Client: The target is an HTH gntR-type domain-containing protein from Bacillaceae: MEKDNLNRDQLYLYEEIMTGLMHYIKSNGLKEGDRIPTEKELGDLFKASRISIRRAIKELVDEGTLTIVRGKGTFVSAPRKEIHLLDLQGFTEGLTTENDTITKDIISIQKIKSNPDLDKIFNSRYKEYIELVRKVYRNDQALSVDYAYLPVDLYPGIEEKITPESSTFAIIHDEYAVKFKRVRKNLEFVYPDEELQTHLKVNNFNLLVLVDKVIYGEQDLPVHYSKYYLIAERVQLRLEHIINPE

The starting nanobody, numbered sequentially along its chain, is: EVQLVESGGGVVQPGGSLRLSCAASGFPFSLTGMYWYRQAAGIERELIASITATGGTSYVDSVKGRFTISRDNSENTMYLQMNSLRAEDTGLYYCAKRSSNSIRSGGVPLSKNAVWGQGTLVTVSS

The predicted pose of the binder on its target:
């Protein structure tokens, strides 16, 4: 066996390592958030140079299969979060699954006076609103910021009932006799301003999905308004509609 | 009426430290997200740090690891601890909150919808 044959195999070995590492992940049941072995361990496992291992990891990181966390290791990437656009639940209630940890932080709660934008949305029916601003995390990574506008006349004292752990929809259901009958959602793609960049820890070139949502109650009156900004690369938008329901 | 009063600015050598304070009144401070901005001469104000009502913090890259934002809700006061100061940190430092007279409108930056203090000057020079 010639030395030259062994050297030629090293030039393209990283593609075989990529395939082997993807198989390793699947065979060992590794899921999003799980740490893969170190470069040294992978070198031993695949009988490959550290240079080839690093190349393979870099390619899988570039493809979104792996994520490097400096000082902590290399991890299987989380899949994009499915956002079900036709769900009638509150935004944060619809996010919870057994595989995800959803946490919330209250950025602010303040009473605001109506303005032309809120007058248009609420048909000039209300003079004051509670603005609830929350940041939502999935598995300790920022996912969204939500700006909700709650008419004070419909929800007196709601600002005193809101905690990071609470569901606004559950509070409304349990303590306020306001029923939700129809939802309108408009979607736009926007780039973050400085406030959103800071809260979401993104830069001005990261794409966001803006969901502009109005909820209507009895007599088709508007009863809830929100804008939520999703980090586009971390979400997948889903619509499912039954054709010809019988 | 809403009032934000900054203090703690001064002259410091590179590598030094300062602690800024923002005394707040006229609004429910414990429910309000707060912000630090800075403004170098000839430049627009830039947001550098934020703290949520429940204490979550965020920083721009240029100050991350050197500056620490904090709040004391019992004293209605926000702080900015600035370490390892550099010449480019020289400027006026402002605390801010979102205005209660507007909603978040698309394309309108926070600086156009904020309530501001008068600022405190930080000078980093040898």
């Amino acid at each position: 066996m010639e030395k030259d044959n062994l050297n030629r195999d090293q030039l393209y070995l990283y593609e075989e390592i990529m395939t082997g590492l993807m198989h390793y992940i699947k065979s060992n049941g590794l899921k999003e958030g799980d740490r893969i072995p170190t470069e040294k361990e992978l070198g031993d496992l695949f009988k490959a140079s550290r240079i080839s291992i690093r190349r393979a990891i870099k390619e899988l990181v570039d493809e979104g299969t792996l994520t490097i966390v400096r000082g902590k290791g290399t991890f299987v990437s989380a899949p994009r979060k499915e956002i079900h656009l036709l769900d009638l639940q509150g935004f944060t209630e619809g996010l919870t699954t057994e595989n995800d940890t959803i946490t919330k932080d209250i950025i602010s709660i303040q009473k605001i006076k109506s303005n032309p934008d809120l007058d248009k949305i609420f048909n000039s029916r209300y003079k004051e609103y509670i603005e609830l601003v929350r940041k939502v995390y999935r598995n300790d990574q920022a996912l969204s910021v939500d700006y909700a506008y709650l008419p004070v006349d419909l929800y007196p004292g709601i600002e005193e009932k809101i905690t990071p752990e609470s569901s606004t929809f559950a509070i409304i259901h349990d303590e306020y006799a306001v029923k939700f009958k129809r939802v309108r959602k408009n979607l736009e793609f926007v780039y973050p301003d400085e406030e959103l960049q800071t809260h979401l820890k993104v830069n001005n070139f990261n794409l966001l999905v803006l969901v502009d949502k109005v909820i209507y109650g009895e007599q088709d009156l508007p009863v809830h308004y929100s804008k939520y900004y999703l980090i586009a690369e971390r979400v997948q938008l889903r619509l499912e509609h039954i054709i010809n329901p019988e | 009426e809403v009032q934000l009063v900054e203090s703690g600015g001064g002259v410091v050598q590179p590598g030094g430290s300062l602690r800024l304070s923002c005394a707040a009144s006229g609004f429910p401070f414990s429910l309000t997200g707060m912000y630090w901005y800075r403004q170098a001469a000839g430049i627009e104000r830039e947001l550098i740090a934020s703290i949520t009502a429940t204490g979550g913090t965020s920083y721009v890259d240029s100050v991350k690891g050197r500056f620490t934002i904090s709040r004391d809700n019992s004293e209605n006061t926000m702080y900015l601890q600035m370490n390892s100061l550099r010449a480019e940190d020289t400027g006026l430092y402002y605390c801010a909150k979102r205005s209660s007279n507007s909603i978040r409108s698309g394309g309108v930056p926070l600086s156009k919808n904020a309530v501001w203090g008068q600022g405190t000057l930080v000078t980093v020079s040898s």

Consultant: All structures and binding outcomes here are computed predictions, not measurements.

Client: The first round makes S58D and R104P. Ser58 hydrogen-bonds to the backbone of target Thr198, while Arg104 forms salt bridges with target Asp193 and Glu195 and rests against Tyr147, Leu196 and Tyr229. Is this a stronger or weaker candidate?

Consultant: Neither; it is predicted to be about equivalent, so the starting design remains our template. Asp58 pairs with target Lys135 and Lys201, while Pro104 keeps the Tyr147 contact but loses the salt bridges. A gain and a loss may cancel.

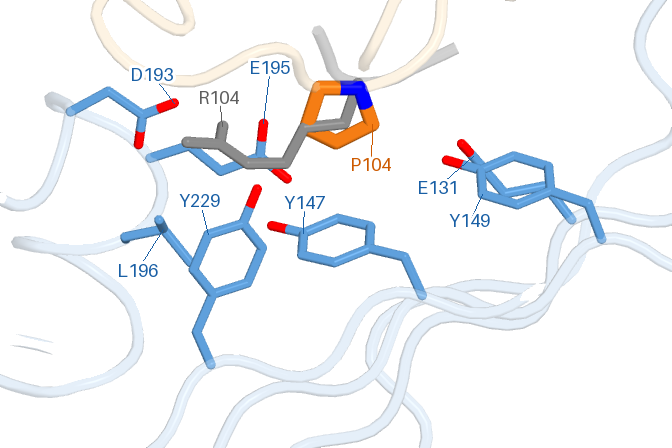
R104P is shown near target Tyr147, Asp193 and Glu195, with the old side chain gray, the new one orange and target residues blue. Throughout, dashed lines are the polar contacts of just the one model drawn; the text counts only contacts that most of the models share.

Client: Next come S58D, N101D and V108G. Ser58 meets target Thr198, Asn101 has no steady partner, and Val108 grazes target Asp193. What is the predicted effect on binding?

Consultant: Improvement. This becomes the template. Asp58 again bridges to target Lys135 and Lys201, while Asp101 and Gly108 make only faint contacts. An acid beside two lysines plausibly helps, though no mutation is tested alone.

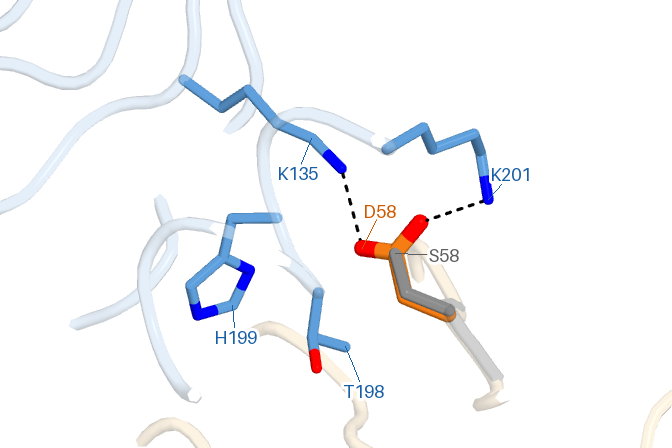
S58D appears with target Lys135, Thr198 and Lys201.

Client: Take T52R and A53Y in CDR2. Thr52 hydrogen-bonds to target Asp105, and the Ala53 backbone pairs with target Ile106 and Ile107. How does affinity compare with the template's?

Consultant: It is predicted to fall far short, with no reliable binding arrangement. Such large side chains may keep the two backbones from pairing.

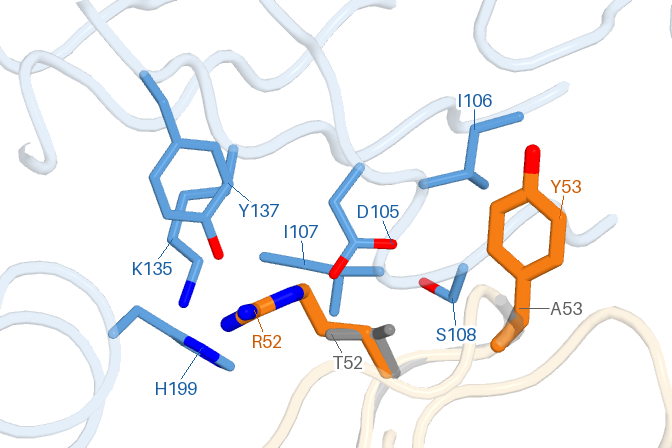
T52R and A53Y are laid onto the template's pose near target Asp105, Ile106 and Ile107.

Client: Now D58Q, G106W and G107Y. Asp58 pairs with target Lys135 and Lys201; in CDR3, Gly106 skims target Tyr147 and Lys227, and Gly107 skims Asp193 and Tyr229. Would these disrupt binding?

Consultant: Yes, predicted binding is severely disrupted, and the nanobody's placement is uncertain. Glutamine lacks the charge that matched the lysines, and aromatic rings may crowd the glycine-rich loop. Either could be responsible.

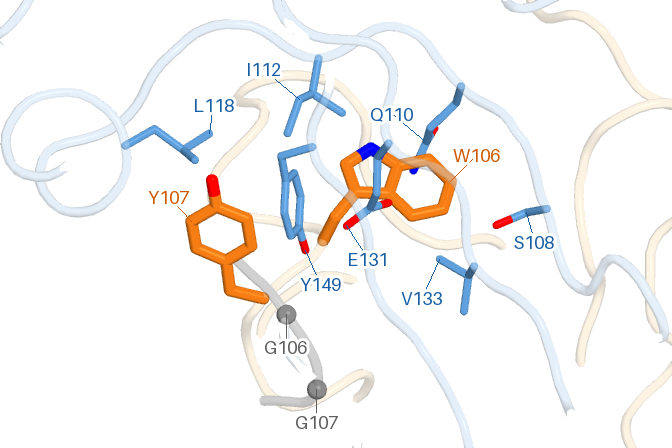
G106W and G107Y are overlaid on the template's pose near target Ile112, Glu131 and Tyr149.

Client: This round combines T54L and G107Y. Thr54 hydrogen-bonds to target Asp105, and Gly107 lightly meets target Asp193 and Tyr229. Do they impair binding?

Consultant: Yes, greatly, according to the prediction, which gives no dependable complex. Leucine cannot supply threonine's hydroxyl, and tyrosine restricts a flexible backbone. G107Y is suspect after appearing in both this round and the last, but it is not isolated.

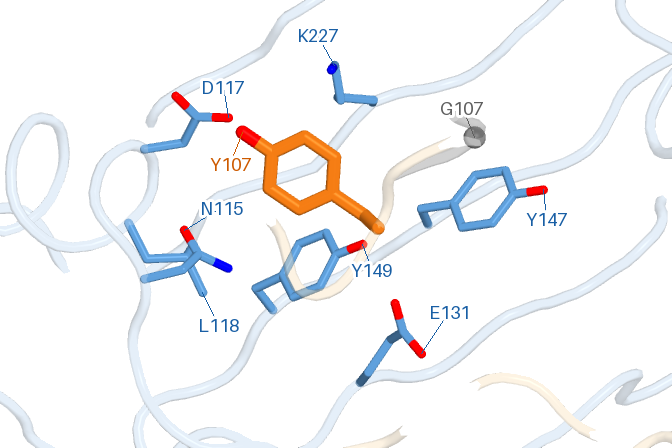
G107Y is placed on the template's pose near target Asp117, Tyr149 and Lys227.

Client: Consider Y35F, D101A and G106H. Tyr35 hydrogen-bonds to target Glu195 and His199, Asp101 brushes target Lys113, and Gly106 brushes Tyr147 and Lys227. Is this a worse binder than the template?

Consultant: Yes, it is expected to bind far worse, and its contacts cannot be assigned with confidence. Losing the Tyr35 hydroxyl is one plausible cause, alongside the lost charge and the bulk replacing glycine.

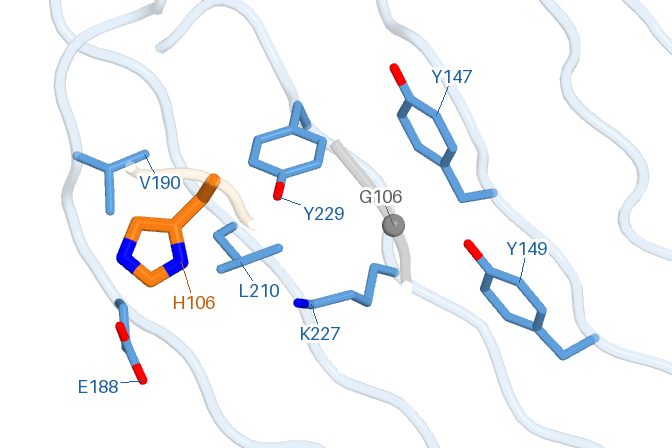
G106H is laid onto the template's pose near target Tyr147, Lys227 and Tyr229.

Client: Next are L31Y, S102G and I103V. Leu31 lies against target Ile109 and pairs with its backbone. Ser102 and Ile103 graze target Asn115, with Ile103 also near Asp117. Stronger or weaker?

Consultant: Weaker, the prediction suggests. Tyr31 retains the Ile109 contacts, Gly102 stays near Asn115, and Val103 settles against target Tyr149. These contacts do not explain the decline.

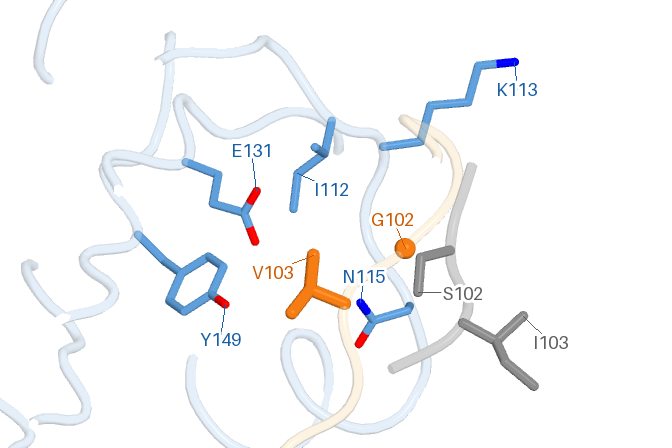
I103V and S102G appear near target Asn115 and Tyr149, with the old binder laid onto the new pose.

Client: What about T52S alone? Thr52 hydrogen-bonds to target Asp105 and presses against both it and Ile107. Give me the predicted consequence.

Consultant: Improvement. T52S joins the template. Ser52 keeps the hydrogen bond and the Ile107 contact but no longer presses on Asp105. The hydroxyl seems to be the useful part, and dropping the methyl group may ease the fit against the target strand.

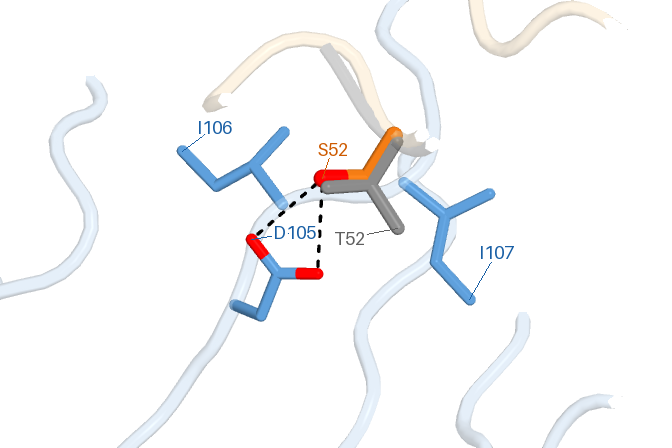
T52S is shown beside target Asp105, Ile106 and Ile107.

Client: Now S50Y and G56I. Ser50 just reaches target Thr198 and His199, and Gly56 just reaches target Asp105. How does this compare in affinity?

Consultant: Its modelled affinity falls far below the template's. Tyr50 contacts target Ile107 and His199, and Ile56 leans on Asp105, but binder Thr54 loses its hydrogen bonds to the target Ile106 backbone. The added bulk probably pushes CDR2 off that strand.

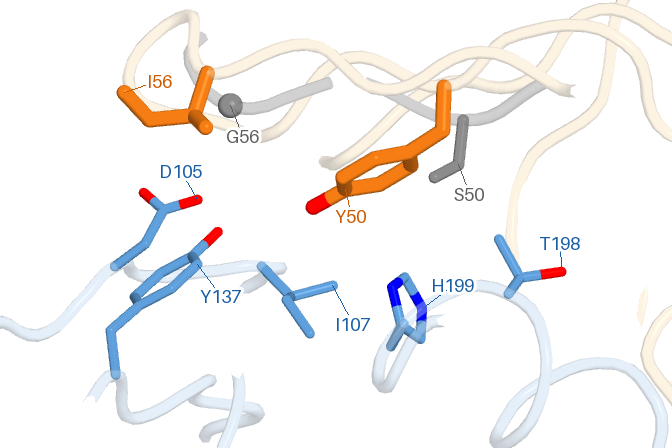
S50Y and G56I appear with target Asp105, Ile107 and His199.

Client: This round makes R98I, S100D and L110G. Arg98 forms a salt bridge with target Glu131, Ser100 skims the target strand from Gln110 to Lys113, and Leu110 grazes target Glu195. Would binding be disrupted?

Consultant: Yes, heavily, in the prediction, and no convincing pose emerges. Removing a positive charge and adding a negative one may suit the nearby glutamates poorly, although the three effects cannot be separated.

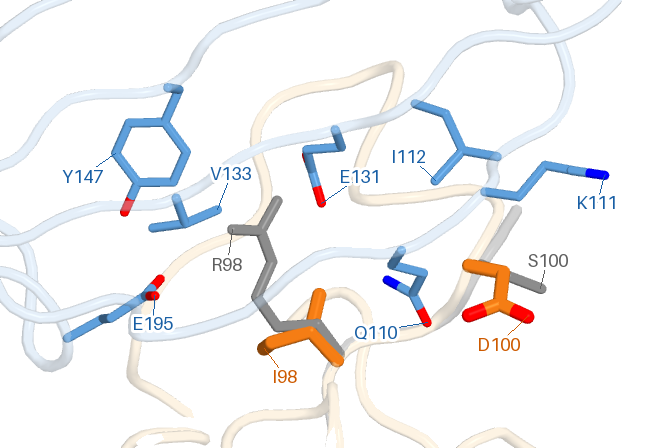
R98I and S100D are overlaid on the template's pose near target Gln110, Glu131 and Glu195.

Client: Take I103V and P109G. Ile103 rests on target Asn115 and Asp117, while Pro109 hardly reaches target Asp193. Does the pair impair binding?

Consultant: No, predicted binding improves, and both enter the template. The Val103 backbone hydrogen-bonds to Asn115, and the Gly109 backbone to Asp193. Binder Asp101 gains a salt bridge with target Lys113, and binder Ser105 bonds to Asp117, though binder Arg104 loses its bridge to Asp193. Replacing rigid proline may let CDR3 settle better, but valine could contribute too.

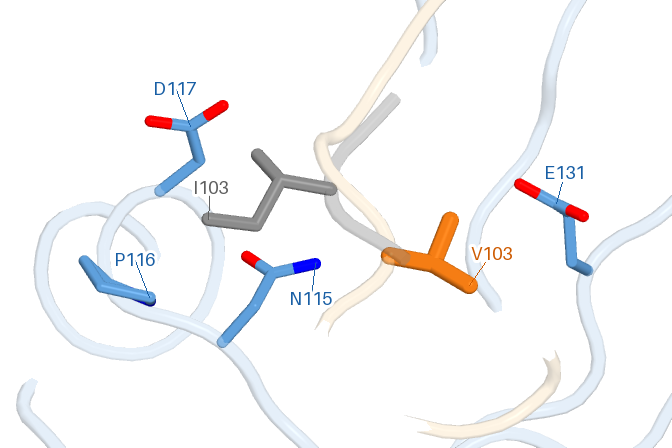
I103V is shown with target Asn115, Pro116 and Asp117.

Client: Next come L31Y, S52T and R104F. Leu31 pairs with target Ile109, Ser52 bonds to target Asp105, and Arg104 now only brushes target Asn115, Asp117, Glu131 and Tyr149. Is the result a worse binder?

Consultant: Yes, it is predicted to be much worse. Tyr31 keeps its contacts, Thr52 presses on Asp105 again, and Phe104 finds little to hold. Binder Thr54 loses its backbone pairing with target Ile106. Undoing T52S probably contributes, without necessarily explaining the whole drop.

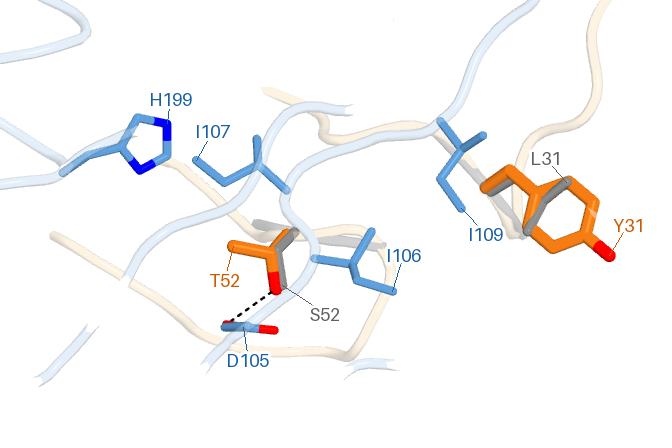
S52T and L31Y appear along target Asp105, Ile107 and Ile109.

Client: Consider G108R alone. The Gly108 backbone hydrogen-bonds to target Glu195. Would this be a stronger or weaker candidate?

Consultant: Weaker, as modelled. Arg108 loses that bond and merely grazes target Asp193. Binder Asp101 and Val103 also lose their links to target Lys113 and Asn115. Despite the acidic neighborhood, the loop shape glycine allows seems more valuable than an extra positive charge.

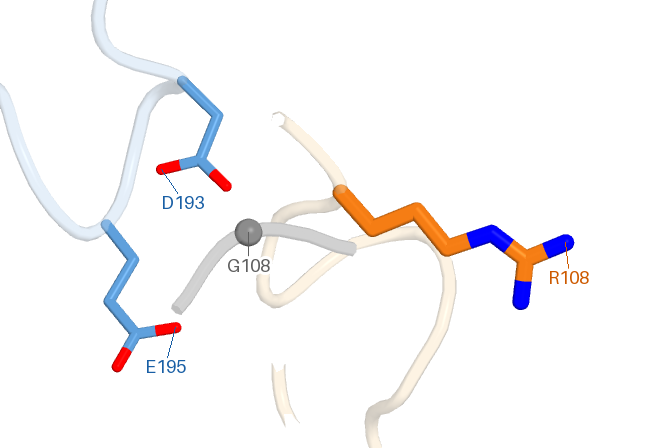
G108R is shown near target Asp193 and Glu195.

Client: Now S52V and S111I. Ser52 bonds to target Asp105 and touches Ile107, while Ser111 skims target Glu194. What is the predicted effect?

Consultant: Decline, and a large one. Val52 sits against target Ile106 and Ile107 but cannot hydrogen-bond to Asp105 through its side chain, while Ile111 remains peripheral. The missing hydroxyl is the likelier cause, though it is not isolated.

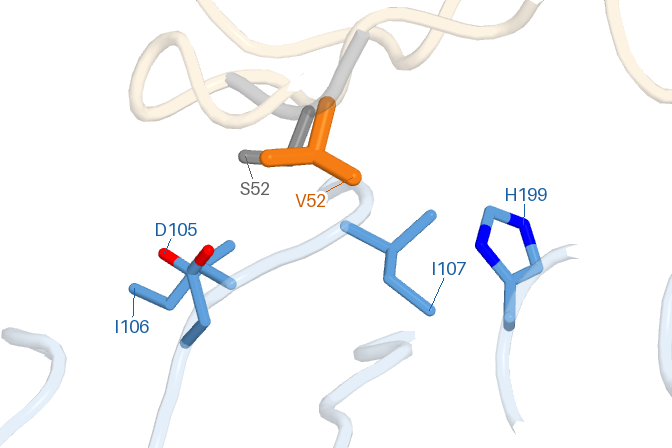
S52V appears beside target Asp105, Ile106 and Ile107.

Client: This round pairs Y35H with S50Q. Tyr35 lies against target His199 and hydrogen-bonds to it; Ser50 lightly meets target Thr198 and His199. How does affinity compare with the template's?

Consultant: It is expected to fall short. Gln50 contacts Thr198 and bonds to His199, but His35 has no stable partner. The new bond apparently does not make up for tyrosine's reach and packing.

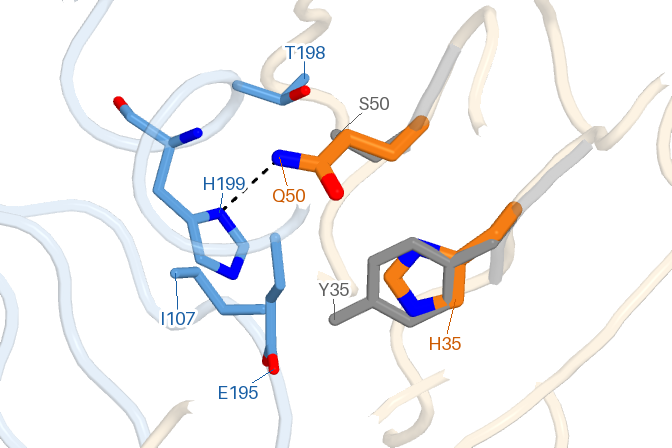
S50Q and Y35H are shown with target Glu195, Thr198 and His199.

Client: What about R98Y alone? Arg98 bridges to target Glu131 and Glu195, lies against Tyr147, and bonds through its backbone to Gln110. Would that disrupt binding?

Consultant: Yes, predicted binding drops sharply. Tyr98 only brushes Gln110 and Glu195, and neighboring CDR3 links to target Lys113 and Asn115 disappear. This single mutation suggests that arginine's long, positive side chain anchors the loop between the glutamates.

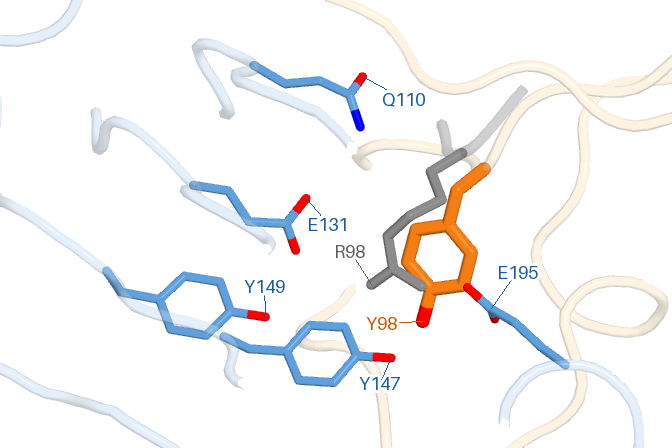
R98Y appears among target Glu131, Tyr147 and Glu195.

Client: Take L31H, G106E and S111Y. Leu31 pairs with target Ile109, the Gly106 backbone bonds to target Tyr149, and Ser111 grazes target Glu194. Does this bind worse than the template?

Consultant: Yes, it is predicted to bind worse. His31 keeps the Ile109 contacts, Glu106 gains a salt bridge with target Lys227 and a hydrogen bond to Tyr229, and the Tyr111 backbone bonds to Glu194. However, binder Ser100, Asp101 and Val103 lose contacts with target Gln110, Lys113 and Asn115, which may outweigh those gains.

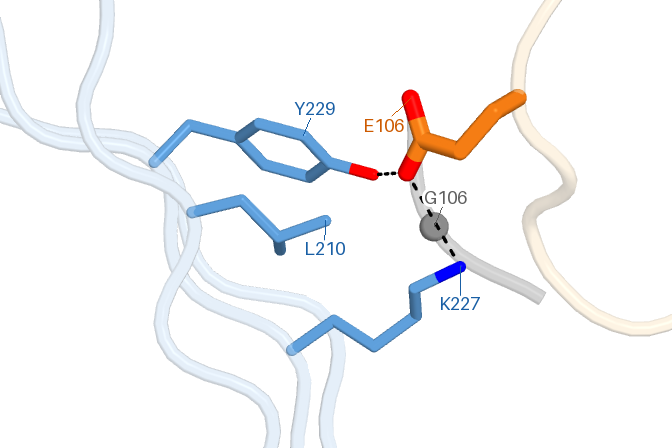
G106E is shown near target Leu210, Lys227 and Tyr229, with the old binder laid onto the new pose.

Client: Which design is best overall?

Consultant: The template carrying T52S, S58D, N101D, I103V, V108G and P109G. It has a confidently modelled interface and is predicted to bind far better than the starting nanobody: EVQLVESGGGVVQPGGSLRLSCAASGFPFSLTGMYWYRQAAGIERELIASISATGGTDYVDSVKGRFTISRDNSENTMYLQMNSLRAEDTGLYYCAKRSSDSVRSGGGGLSKNAVWGQGTLVTVSS

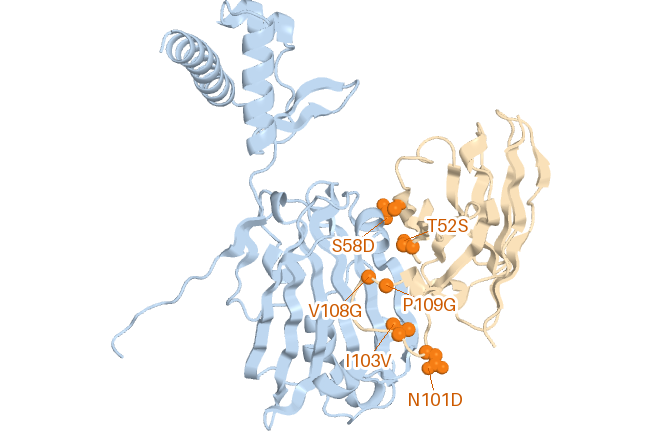
The final complex shows the target in pale blue and the binder in pale orange, with side chains that differ from the start as orange spheres.

Client: What does this target want from a binder?

Consultant: The predictions favor backbone pairing between binder positions 31, 33, 53 and 54 and the target strand from Ile106 to Ile109. Beside it, they favor small hydroxyl side chains, Ser52 and Thr54, facing target Asp105, and Tyr35 reaching target His199.

They also favor matched charges: binder Arg98 between target Glu131 and Glu195, binder Asp58 beside target Lys135 and Lys201, and binder Asp101 beside target Lys113. In CDR3, Val103 and the glycines at 106 to 109 offer backbone hydrogen bonds. Single mutations support Ser52, Arg98 and Gly108; the other preferences rest on combined changes and modelled contacts.

The predictions argue against adding bulk in CDR2 or the glycine stretch, removing those hydroxyls, or replacing Arg98. A new contact seems a poor trade when it displaces backbone bonds elsewhere.